# Reading a nanobody interface with a DUF3301 protein, variant by variant

The starting design was a 117-residue nanobody modelled against a DUF3301 domain-containing protein from Gammaproteobacteria. All structures and binding effects described here came from a structure prediction model, not from experiments.

Target sequence: MSDLLWLATLGTGLWYWWDTVRTQEIAREAGKRACRQAEVQFLDDSVERKRQWFRRNSLGRIQLCRLYFFEFTSDGSQRYQGRVVMFGQSAREVELDAYRIPDEEP

Starting nanobody: QVQLVESGGGLVQAGDSLRLSCAASGRPIIFREMGWFRQAPGKERERVASINNFEDTTDYADSVKGRFTISRDNAKRTLYLQMNTLKPEDTAVYYCAAERADDSYYWGQGTQVTVSS

Predicted starting complex, target first:
């Protein structure tokens, strides 16, 4: 019994580690793509996980979800924050906080 | 918030081509999935084409495969629908849509496309 529990614990930990590494890379690439499309500079080539939670998708299955934050600049002088929403290993959206470009203010 | 504005609709003859545009304004949000929907009078709104912005994949309704092409222009922040070999049954109001993470949608106001025989 304890050997089975030990193996299950190791397997779960390895899966979580692999899933965490993969989703962080996917989130980093999504943030970089969003910055390229918005013609702003993605800073530090990294994302930082701020939240992790579970949700039930439309098929009734449980998904591990993560929210990542990153920083970018539009003019090289101020750092602004962006976020990547990940459901499982799928990036669902990337949002950039309002930044200084006069023609883009609502 | 994000606003979606469609343009490019109009009256054309069967067999002609038409290109619809959807310009996004407001906060720069990159959605995983954006697409075109259409609604003919008295019918349910249906998905015509969609694009996954993170995987660069596309999906089309069977009725439009081979005739319609969805694309985007990153520099202009604009989504396009190229409609070739138009048929009278393609007559509808075409809507641009973007799917939010919470399964809600941003919708445009729609542009009318009319195909006469």
């Amino acid at each position: 019994m304890s050997d089975l529990l030990w193996l299950a614990t190791l397997g779960t930990g390895l899966w979580y580690w692999w899933d965490t590494v993969r989703t962080q890379e996917i989130a980093r690439e999504a943030g970089k793509r969003a910055c390229r499309q918005a013609e702003v500079q993605f800073l530090d080539d990294s994302v930082e996980r701020k939240r992790q939670w579970f949700r039930r998708n439309s098929l009734g299955r449980i998904q591990l979800c993560r929210l990542y934050f990153f920083e970018f600049t539009s003019d090289g002088s101020q750092r602004y924050q962006g976020r990547v929403v990940m459901f499982g290993q799928s990036a669902r959206e990337v949002e950039l906080d309002a930044y200084r470009i006069p023609d883009e203010e609502p | 918030q994000v606003q979606l504005v469609e343009s490019g609709g109009g009256l054309v003859q069967a067999g002609d081509s038409l290109r619809l545009s959807c310009a996004a304004s407001g906060r720069p949000i990159i959605f995983r999935e954006m697409g075109w929907f259409r609604q003919a009078p008295g019918k349910e709104r249906e998905r015509v084409a969609s694009i996954n912005n993170f995987e660069d994949t596309t999906d089309y309704a069977d009725s439009v495969k081979g005739r319609f092409t969805i694309s985007r222009d990153n520099a202009k922040r604009t989504l396009y629908l190229q409609m070739n070999t138009l048929k009278p049954e393609d007559t509808a109001v075409y809507y641009c849509a973007a799917e939010r993470a919470d399964d809600s949608y941003y919708w445009g106001q729609g542009t009318q496309v009319t195909v006469s025989s």

Residues are numbered sequentially along each chain, without an antibody numbering scheme.

The nanobody's CDR1 loop ran alongside a target strand, with Pro28, Ile30 and Arg32 making backbone hydrogen bonds to the target's Leu96, Val94 and Arg92, respectively. In CDR2, Phe54 rested on the same strand, and Asp56 formed a salt bridge with Arg33 in a target helix. From CDR3, Ala101 touched the target's Phe87 and Glu93, while Glu99 and Asp103 paired with its Arg92.

Each variant was built on, and compared with, the best design so far, called the reference. Substitutions always refer to the nanobody.

## 1. Arg27Leu + Phe54Tyr

This pair was predicted to weaken binding. Arg27 in CDR1 had only grazed the target's Glu95, Asp97 and Ala98, whereas Phe54 had packed against its Ala91, Glu93 and Val94. The variant could not be placed with confidence. Losing a positive charge near acidic residues or adding a hydroxyl to a packed ring might each have been costly.

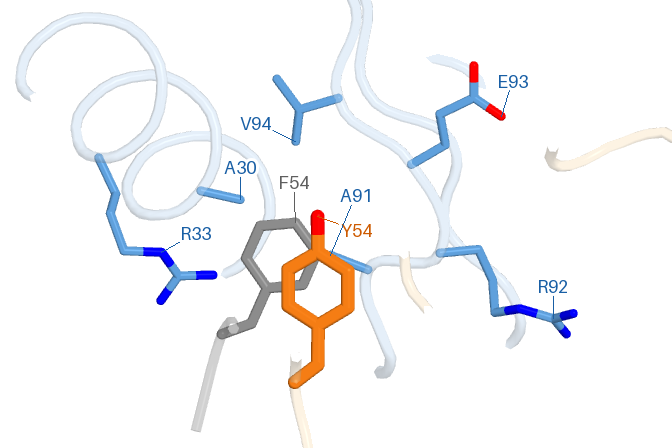
Phe54Tyr near target Arg33, Ala91 and Val94, with the old side chain gray, the new one orange and target residues blue. Dashes in these pictures mark polar contacts in a single prediction; some don't hold up in repeat predictions, and the text doesn't count them.

## 2. Phe54Pro

Computed binding went down with proline at position 54, and no reliable pose emerged. Proline lacks the broad aromatic surface that had covered the target's Ala91, Glu93 and Val94, and it also restricts the backbone. Either property could have unsettled CDR2.

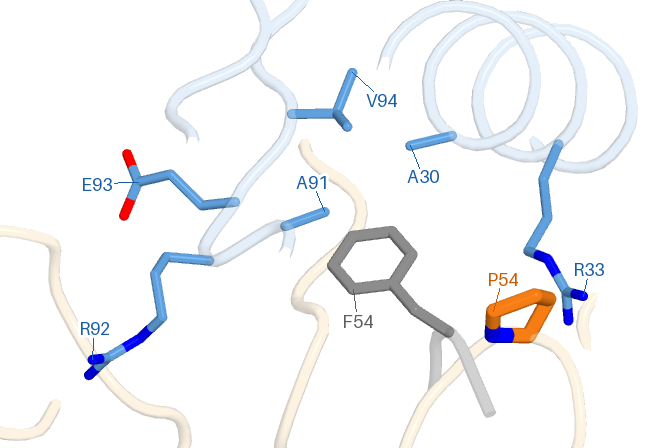
Phe54Pro overlaid on the reference pose, beside target Ala91, Glu93 and Val94.

## 3. Ile29Trp

Tryptophan at this CDR1 position was expected to reduce affinity. Ile29 had lain against the target's Glu93 and Glu95, between two nanobody residues that hydrogen-bonded to the strand. The variant's placement was uncertain, perhaps because a large, rigid ring fitted poorly there.

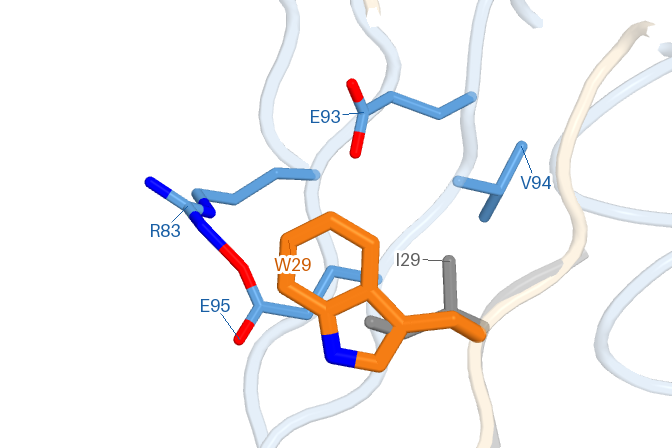
Ile29Trp with target Glu93, Val94 and Glu95.

## 4. Ile30Lys + Ala101Tyr

Together, these substitutions were predicted to weaken binding. Ile30 had packed on Ala34 of the target helix, and Ala101 on the target's Phe87 and Glu93. The model found no convincing arrangement for the variant. Lysine may have brought charge into a nonpolar contact, or tyrosine may have been too bulky.

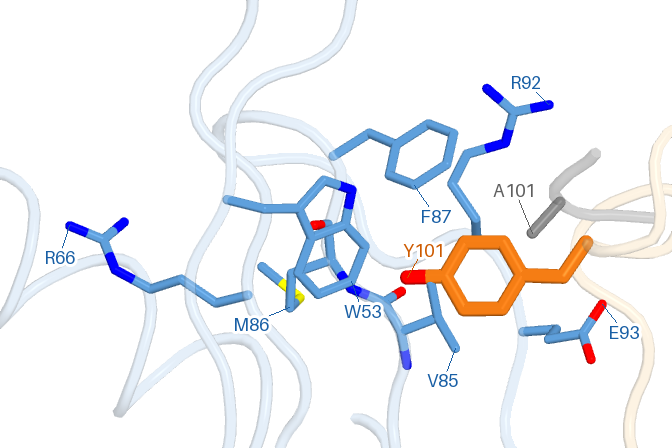
Ala101Tyr superimposed on the reference pose, near target Val85, Phe87 and Glu93.

## 5. Pro28Tyr + Phe54Trp

Computed binding stayed about level. Tyr28 kept proline's backbone bond and packing with the target's Leu96 and also reached its Ala38 and Tyr99. Trp54 packed on the target's Arg33 and Val94 and hydrogen-bonded to the Ala91 backbone, but no longer packed on Glu93. Elsewhere, nanobody Ala101 gained contact with target Arg92, while the Asp56 salt bridge to target Arg33 disappeared. Gains and losses may have cancelled, and the reference was kept.

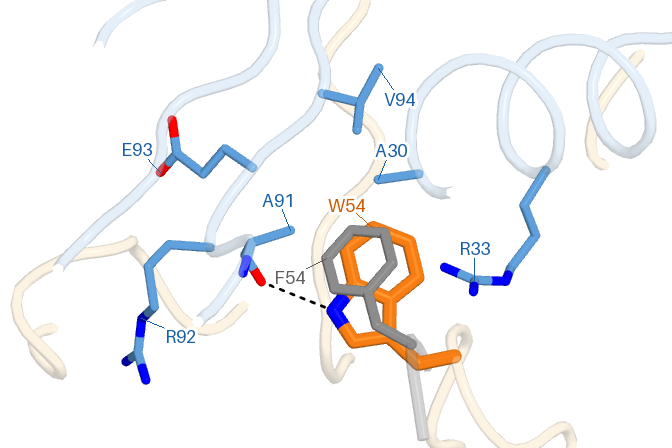
Phe54Trp among target Arg33, Ala91 and Val94.

## 6. Ile30Tyr + Phe54Leu

Expected affinity fell with this combination, which left the binding geometry unresolved. Ile30 had touched the target's Ala34 and bonded to the backbone of Val94, a residue on which Phe54 also packed. Enlarging one side chain while shrinking the other may have spoiled the fit between helix and strand, though neither change was tested alone.

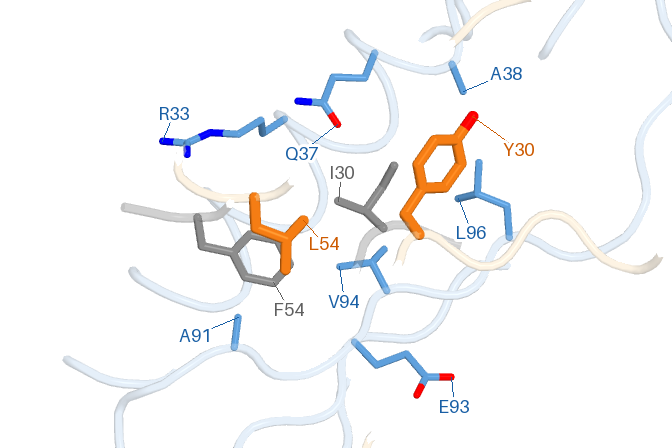
Ile30Tyr + Phe54Leu with target Arg33, Gln37, Val94 and Leu96.

## 7. Ile29Arg

Arginine made essentially no difference to predicted binding. Where isoleucine had packed on the target's Glu93 and Glu95, Arg29 formed salt bridges with both and still packed on Glu95. Nanobody Ala101 lost its packing on Glu93. A flexible, positive side chain seemed to suit this acidic spot better than tryptophan, but salt bridges often barely repay the cost of shedding water. Ile29 stayed.

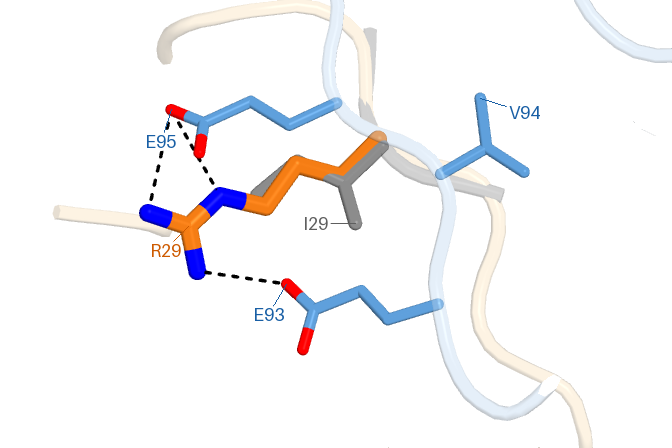
Ile29Arg beside target Glu93 and Glu95.

## 8. Pro28Ile + Phe31Pro

These CDR1 substitutions were predicted to strengthen binding greatly. Ile28 preserved the backbone bond and packing with the target's Leu96 and added packing on its Tyr99. Pro31, like the phenylalanine before it, only brushed the target's Arg92 and Glu93. Isoleucine may have supplied useful hydrophobic surface, and proline may have stiffened the loop, but their contributions could not be separated. This variant became the reference.

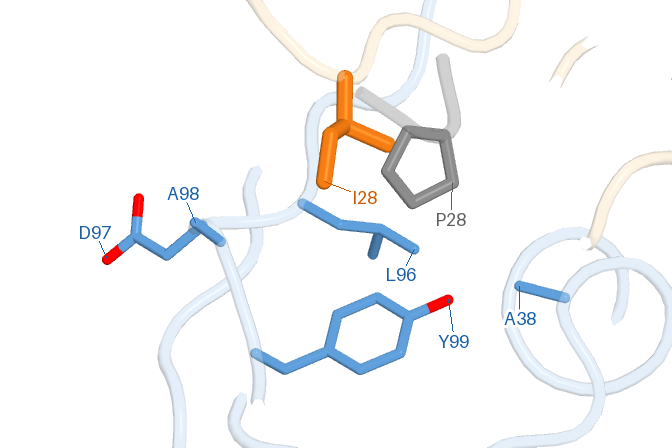
Pro28Ile next to target Leu96 and Tyr99.

## 9. Ile30Thr + Phe54Ile

Computed binding dropped sharply, and the model could not settle on a pose. In the new reference, Ile30 still touched the target's Ala34, while Phe54 spanned its Ala30 and the stretch from Ala91 to Val94, with a backbone hydrogen bond to Arg33. Both replacements were smaller, and threonine more polar, so hydrophobic packing probably suffered.

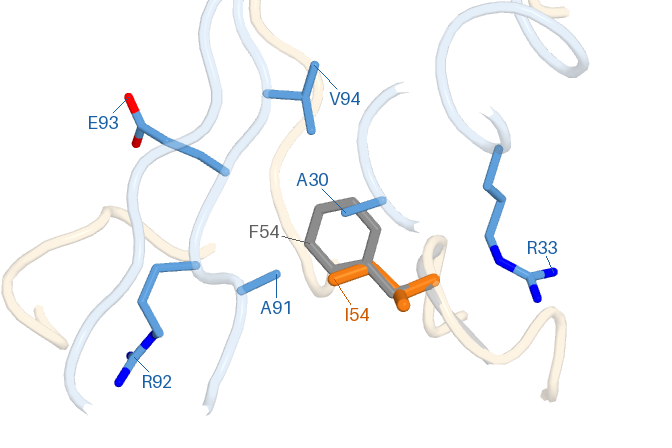
Phe54Ile laid onto the reference pose, with target Ala30, Arg33 and Ala91 to Val94.

## 10. Glu55Asp

Shortening this CDR2 side chain left expected affinity about the same. Neither glutamate nor aspartate made steady contact with the target, and the charge was conserved, so there was little reason for a shift. The substitution was not carried forward.

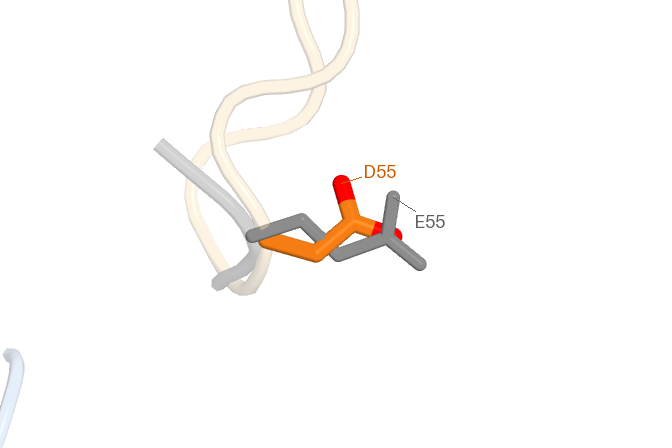
Glu55Asp, with no target residue close enough to be drawn.

## 11. Glu99Asp + Arg100Trp

This CDR3 pair was predicted to weaken binding severely. Asp99 retained glutamate's salt bridge with the target's Arg92, and Trp100 made a backbone hydrogen bond to that residue, which Arg100 had scarcely touched. These contacts did not explain the loss, a reminder that an added hydrogen bond need not mean a better design.

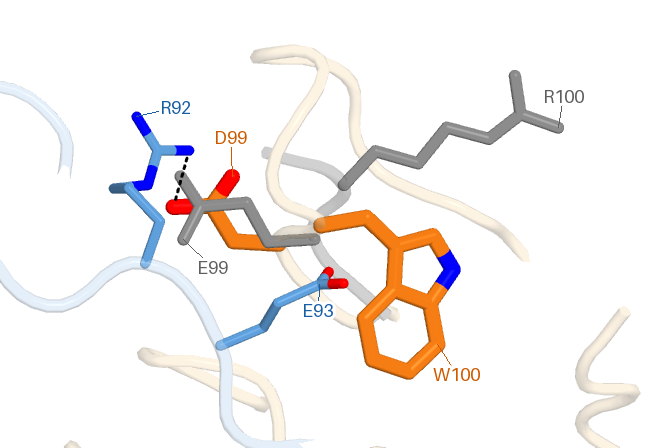
Glu99Asp + Arg100Trp near target Arg92 and Glu93.

## 12. Ala101Pro

Proline at position 101 was expected to enhance affinity. In the reference, Ala101 made only glancing contact with the target's Val85, Phe87, Arg92 and Glu93. Pro101 packed against all of them and formed a backbone hydrogen bond to Arg92. Its compact ring probably filled the space better while steadying CDR3. The variant became the new reference.

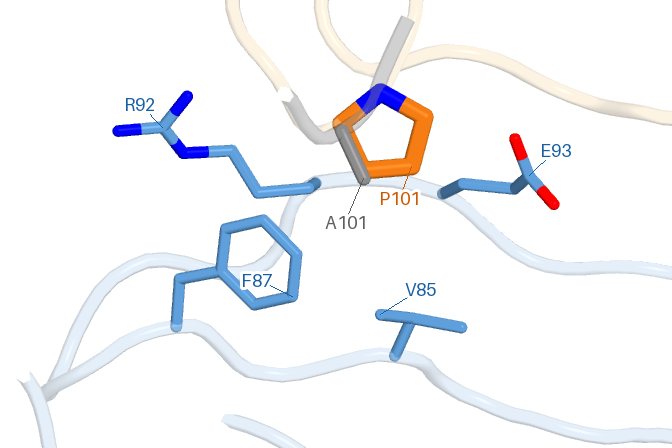
Ala101Pro against target Val85, Phe87, Arg92 and Glu93.

## 13. Ile28Arg

With arginine at position 28, computed binding went down steeply and no dependable pose remained. Ile28 had packed on the target's Leu96 and Tyr99 and hydrogen-bonded to the Leu96 backbone. Proline, tyrosine and isoleucine had all been accommodated here, suggesting that this hydrophobic patch accepted varied shapes more readily than a positive charge.

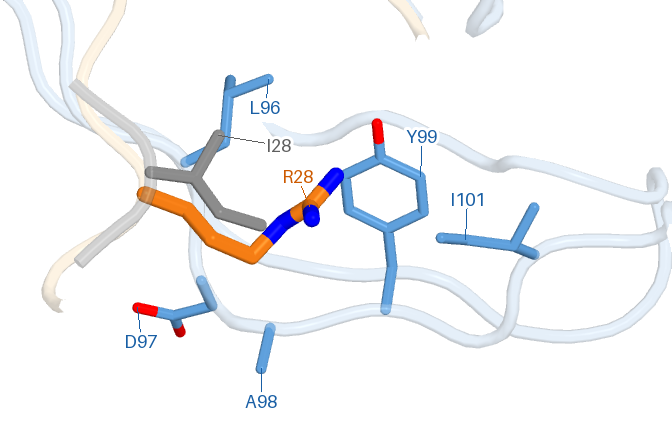
Ile28Arg overlaid on the reference pose, near target Leu96 and Tyr99.

## 14. Arg32Tyr

A large loss of affinity was predicted for this substitution. Tyr32 kept the backbone bond and packing with the target's Arg92 and removed a close approach of like charges, but it lost arginine's hydrogen bond to target Ser90. The nanobody's Asn53 and Pro101 also lost backbone hydrogen bonds to target Gln37 and Arg92, respectively, and Phe54 came off target Ala30. Arg32 apparently helped position all three loops, outweighing any repulsion.

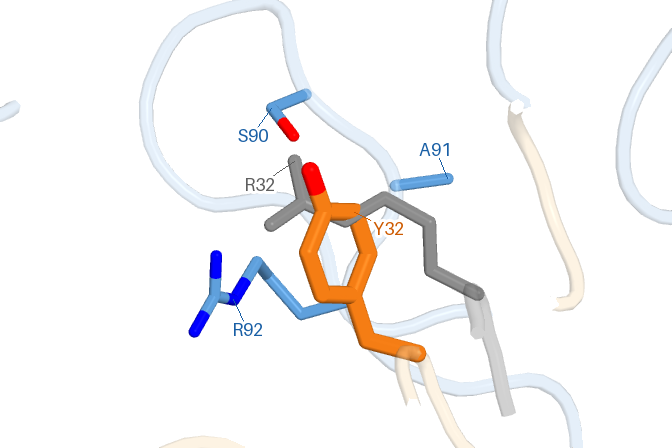
Arg32Tyr beside target Ser90, Ala91 and Arg92.

## 15. Pro101Thr + Asp103Pro

Predicted binding weakened with these CDR3 changes. Thr101 still packed on the target's Val85, Phe87 and Glu93 but gave up proline's packing and hydrogen bond with Arg92. Pro103 made no steady contact, so aspartate's salt bridge to Arg92 vanished too. Hydrogen bonds from nanobody Arg32 to target Ser90 and from Asn53 to target Gln37 were also lost. A looser hold on Arg92 was a plausible cause.

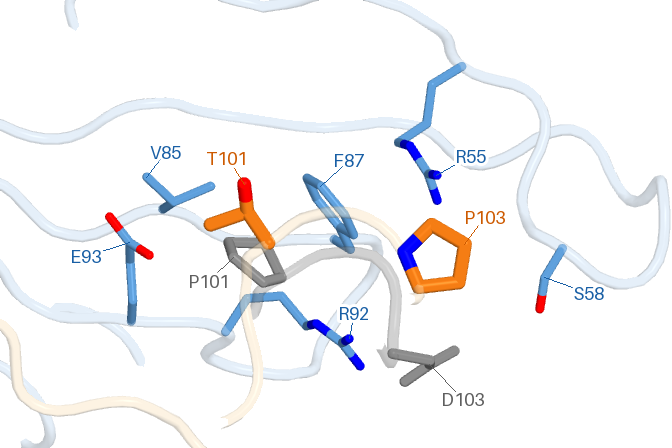
Pro101Thr + Asp103Pro with target Val85, Phe87, Arg92 and Glu93.

## 16. Phe54Gly + Asp103Leu

This variant was expected to reduce affinity substantially, and its position on the target was unclear. Glycine removed the ring that had bridged the target's helix and strand, while leucine could not replace Asp103's salt bridge to target Arg92. Either loss could have contributed.

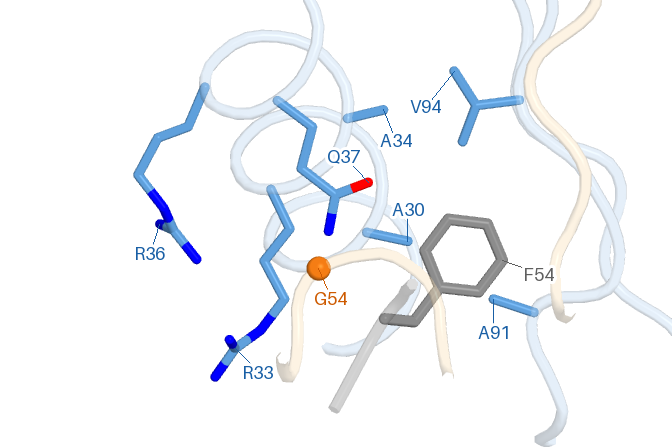
Phe54Gly placed on the reference pose, near target Ala30, Arg33, Ala91 and Val94.

## 17. Met34Glu + Asp103Glu

Computed binding went up with this pair. Glu103 kept the salt bridge to the target's Arg92 and also packed against it, plausibly thanks to its extra methylene group. Nanobody position 34 made no steady target contact before or after, though an indirect effect remained possible. In the framework, Asn74 gained a hydrogen bond to the backbone of target Gln37. Both substitutions were kept.

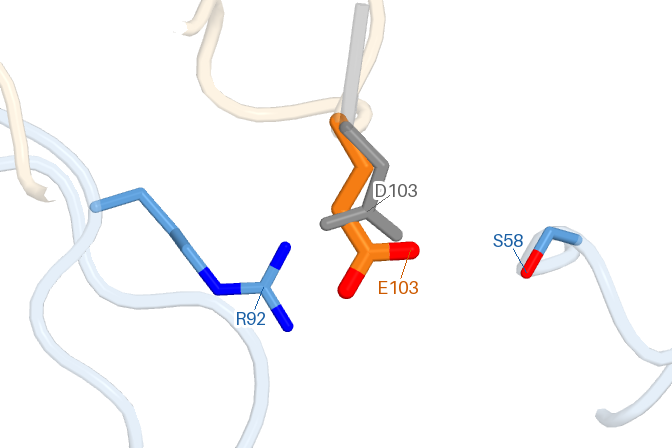
Asp103Glu with target Ser58 and Arg92.

## The final design

Variant 17 was the best overall, carrying Pro28Ile + Phe31Pro + Met34Glu + Ala101Pro + Asp103Glu. Its interface was modelled with confidence, and it was predicted to bind far more strongly than the starting design.

Final nanobody: QVQLVESGGGLVQAGDSLRLSCAASGRIIIPREEGWFRQAPGKERERVASINNFEDTTDYADSVKGRFTISRDNAKRTLYLQMNTLKPEDTAVYYCAAERPDESYYWGQGTQVTVSS

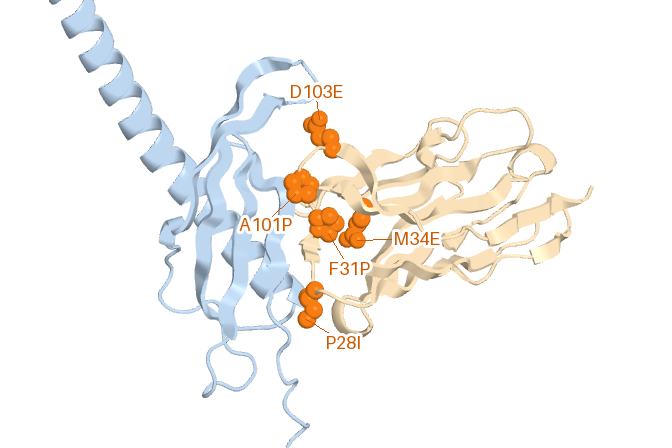
The final complex, with the target pale blue, the nanobody pale orange and side chains that differ from the start as orange spheres.

## What this target wants from a binder

The predictions favored a CDR1 backbone paired with the target's Arg92, Val94 and Leu96, supported by hydrophobic side chains: Ile28 on target Leu96 and Tyr99, and Ile30 on target Ala34 and Leu96. An aromatic ring at nanobody position 54 spanned helix and strand. Phenylalanine was retained there, and tryptophan was tolerated in one combination. Compact Pro101 suited the target's Val85 and Phe87.

Around the target's Arg92, the models favored acidic residues at nanobody positions 99 and 103, along with Arg32, which reached target Ser90 despite the neighboring positive charge. Nanobody position 29 accepted isoleucine or arginine, and position 55 either acidic residue.

The predictions argued against arginine at nanobody position 28, tryptophan at 29, tyrosine at 32 and proline at 54. Replacing Ile30, placing other small residues at 54, removing the acid at 103 and introducing Glu99Asp + Arg100Trp also looked unfavorable, although that evidence came only from paired substitutions.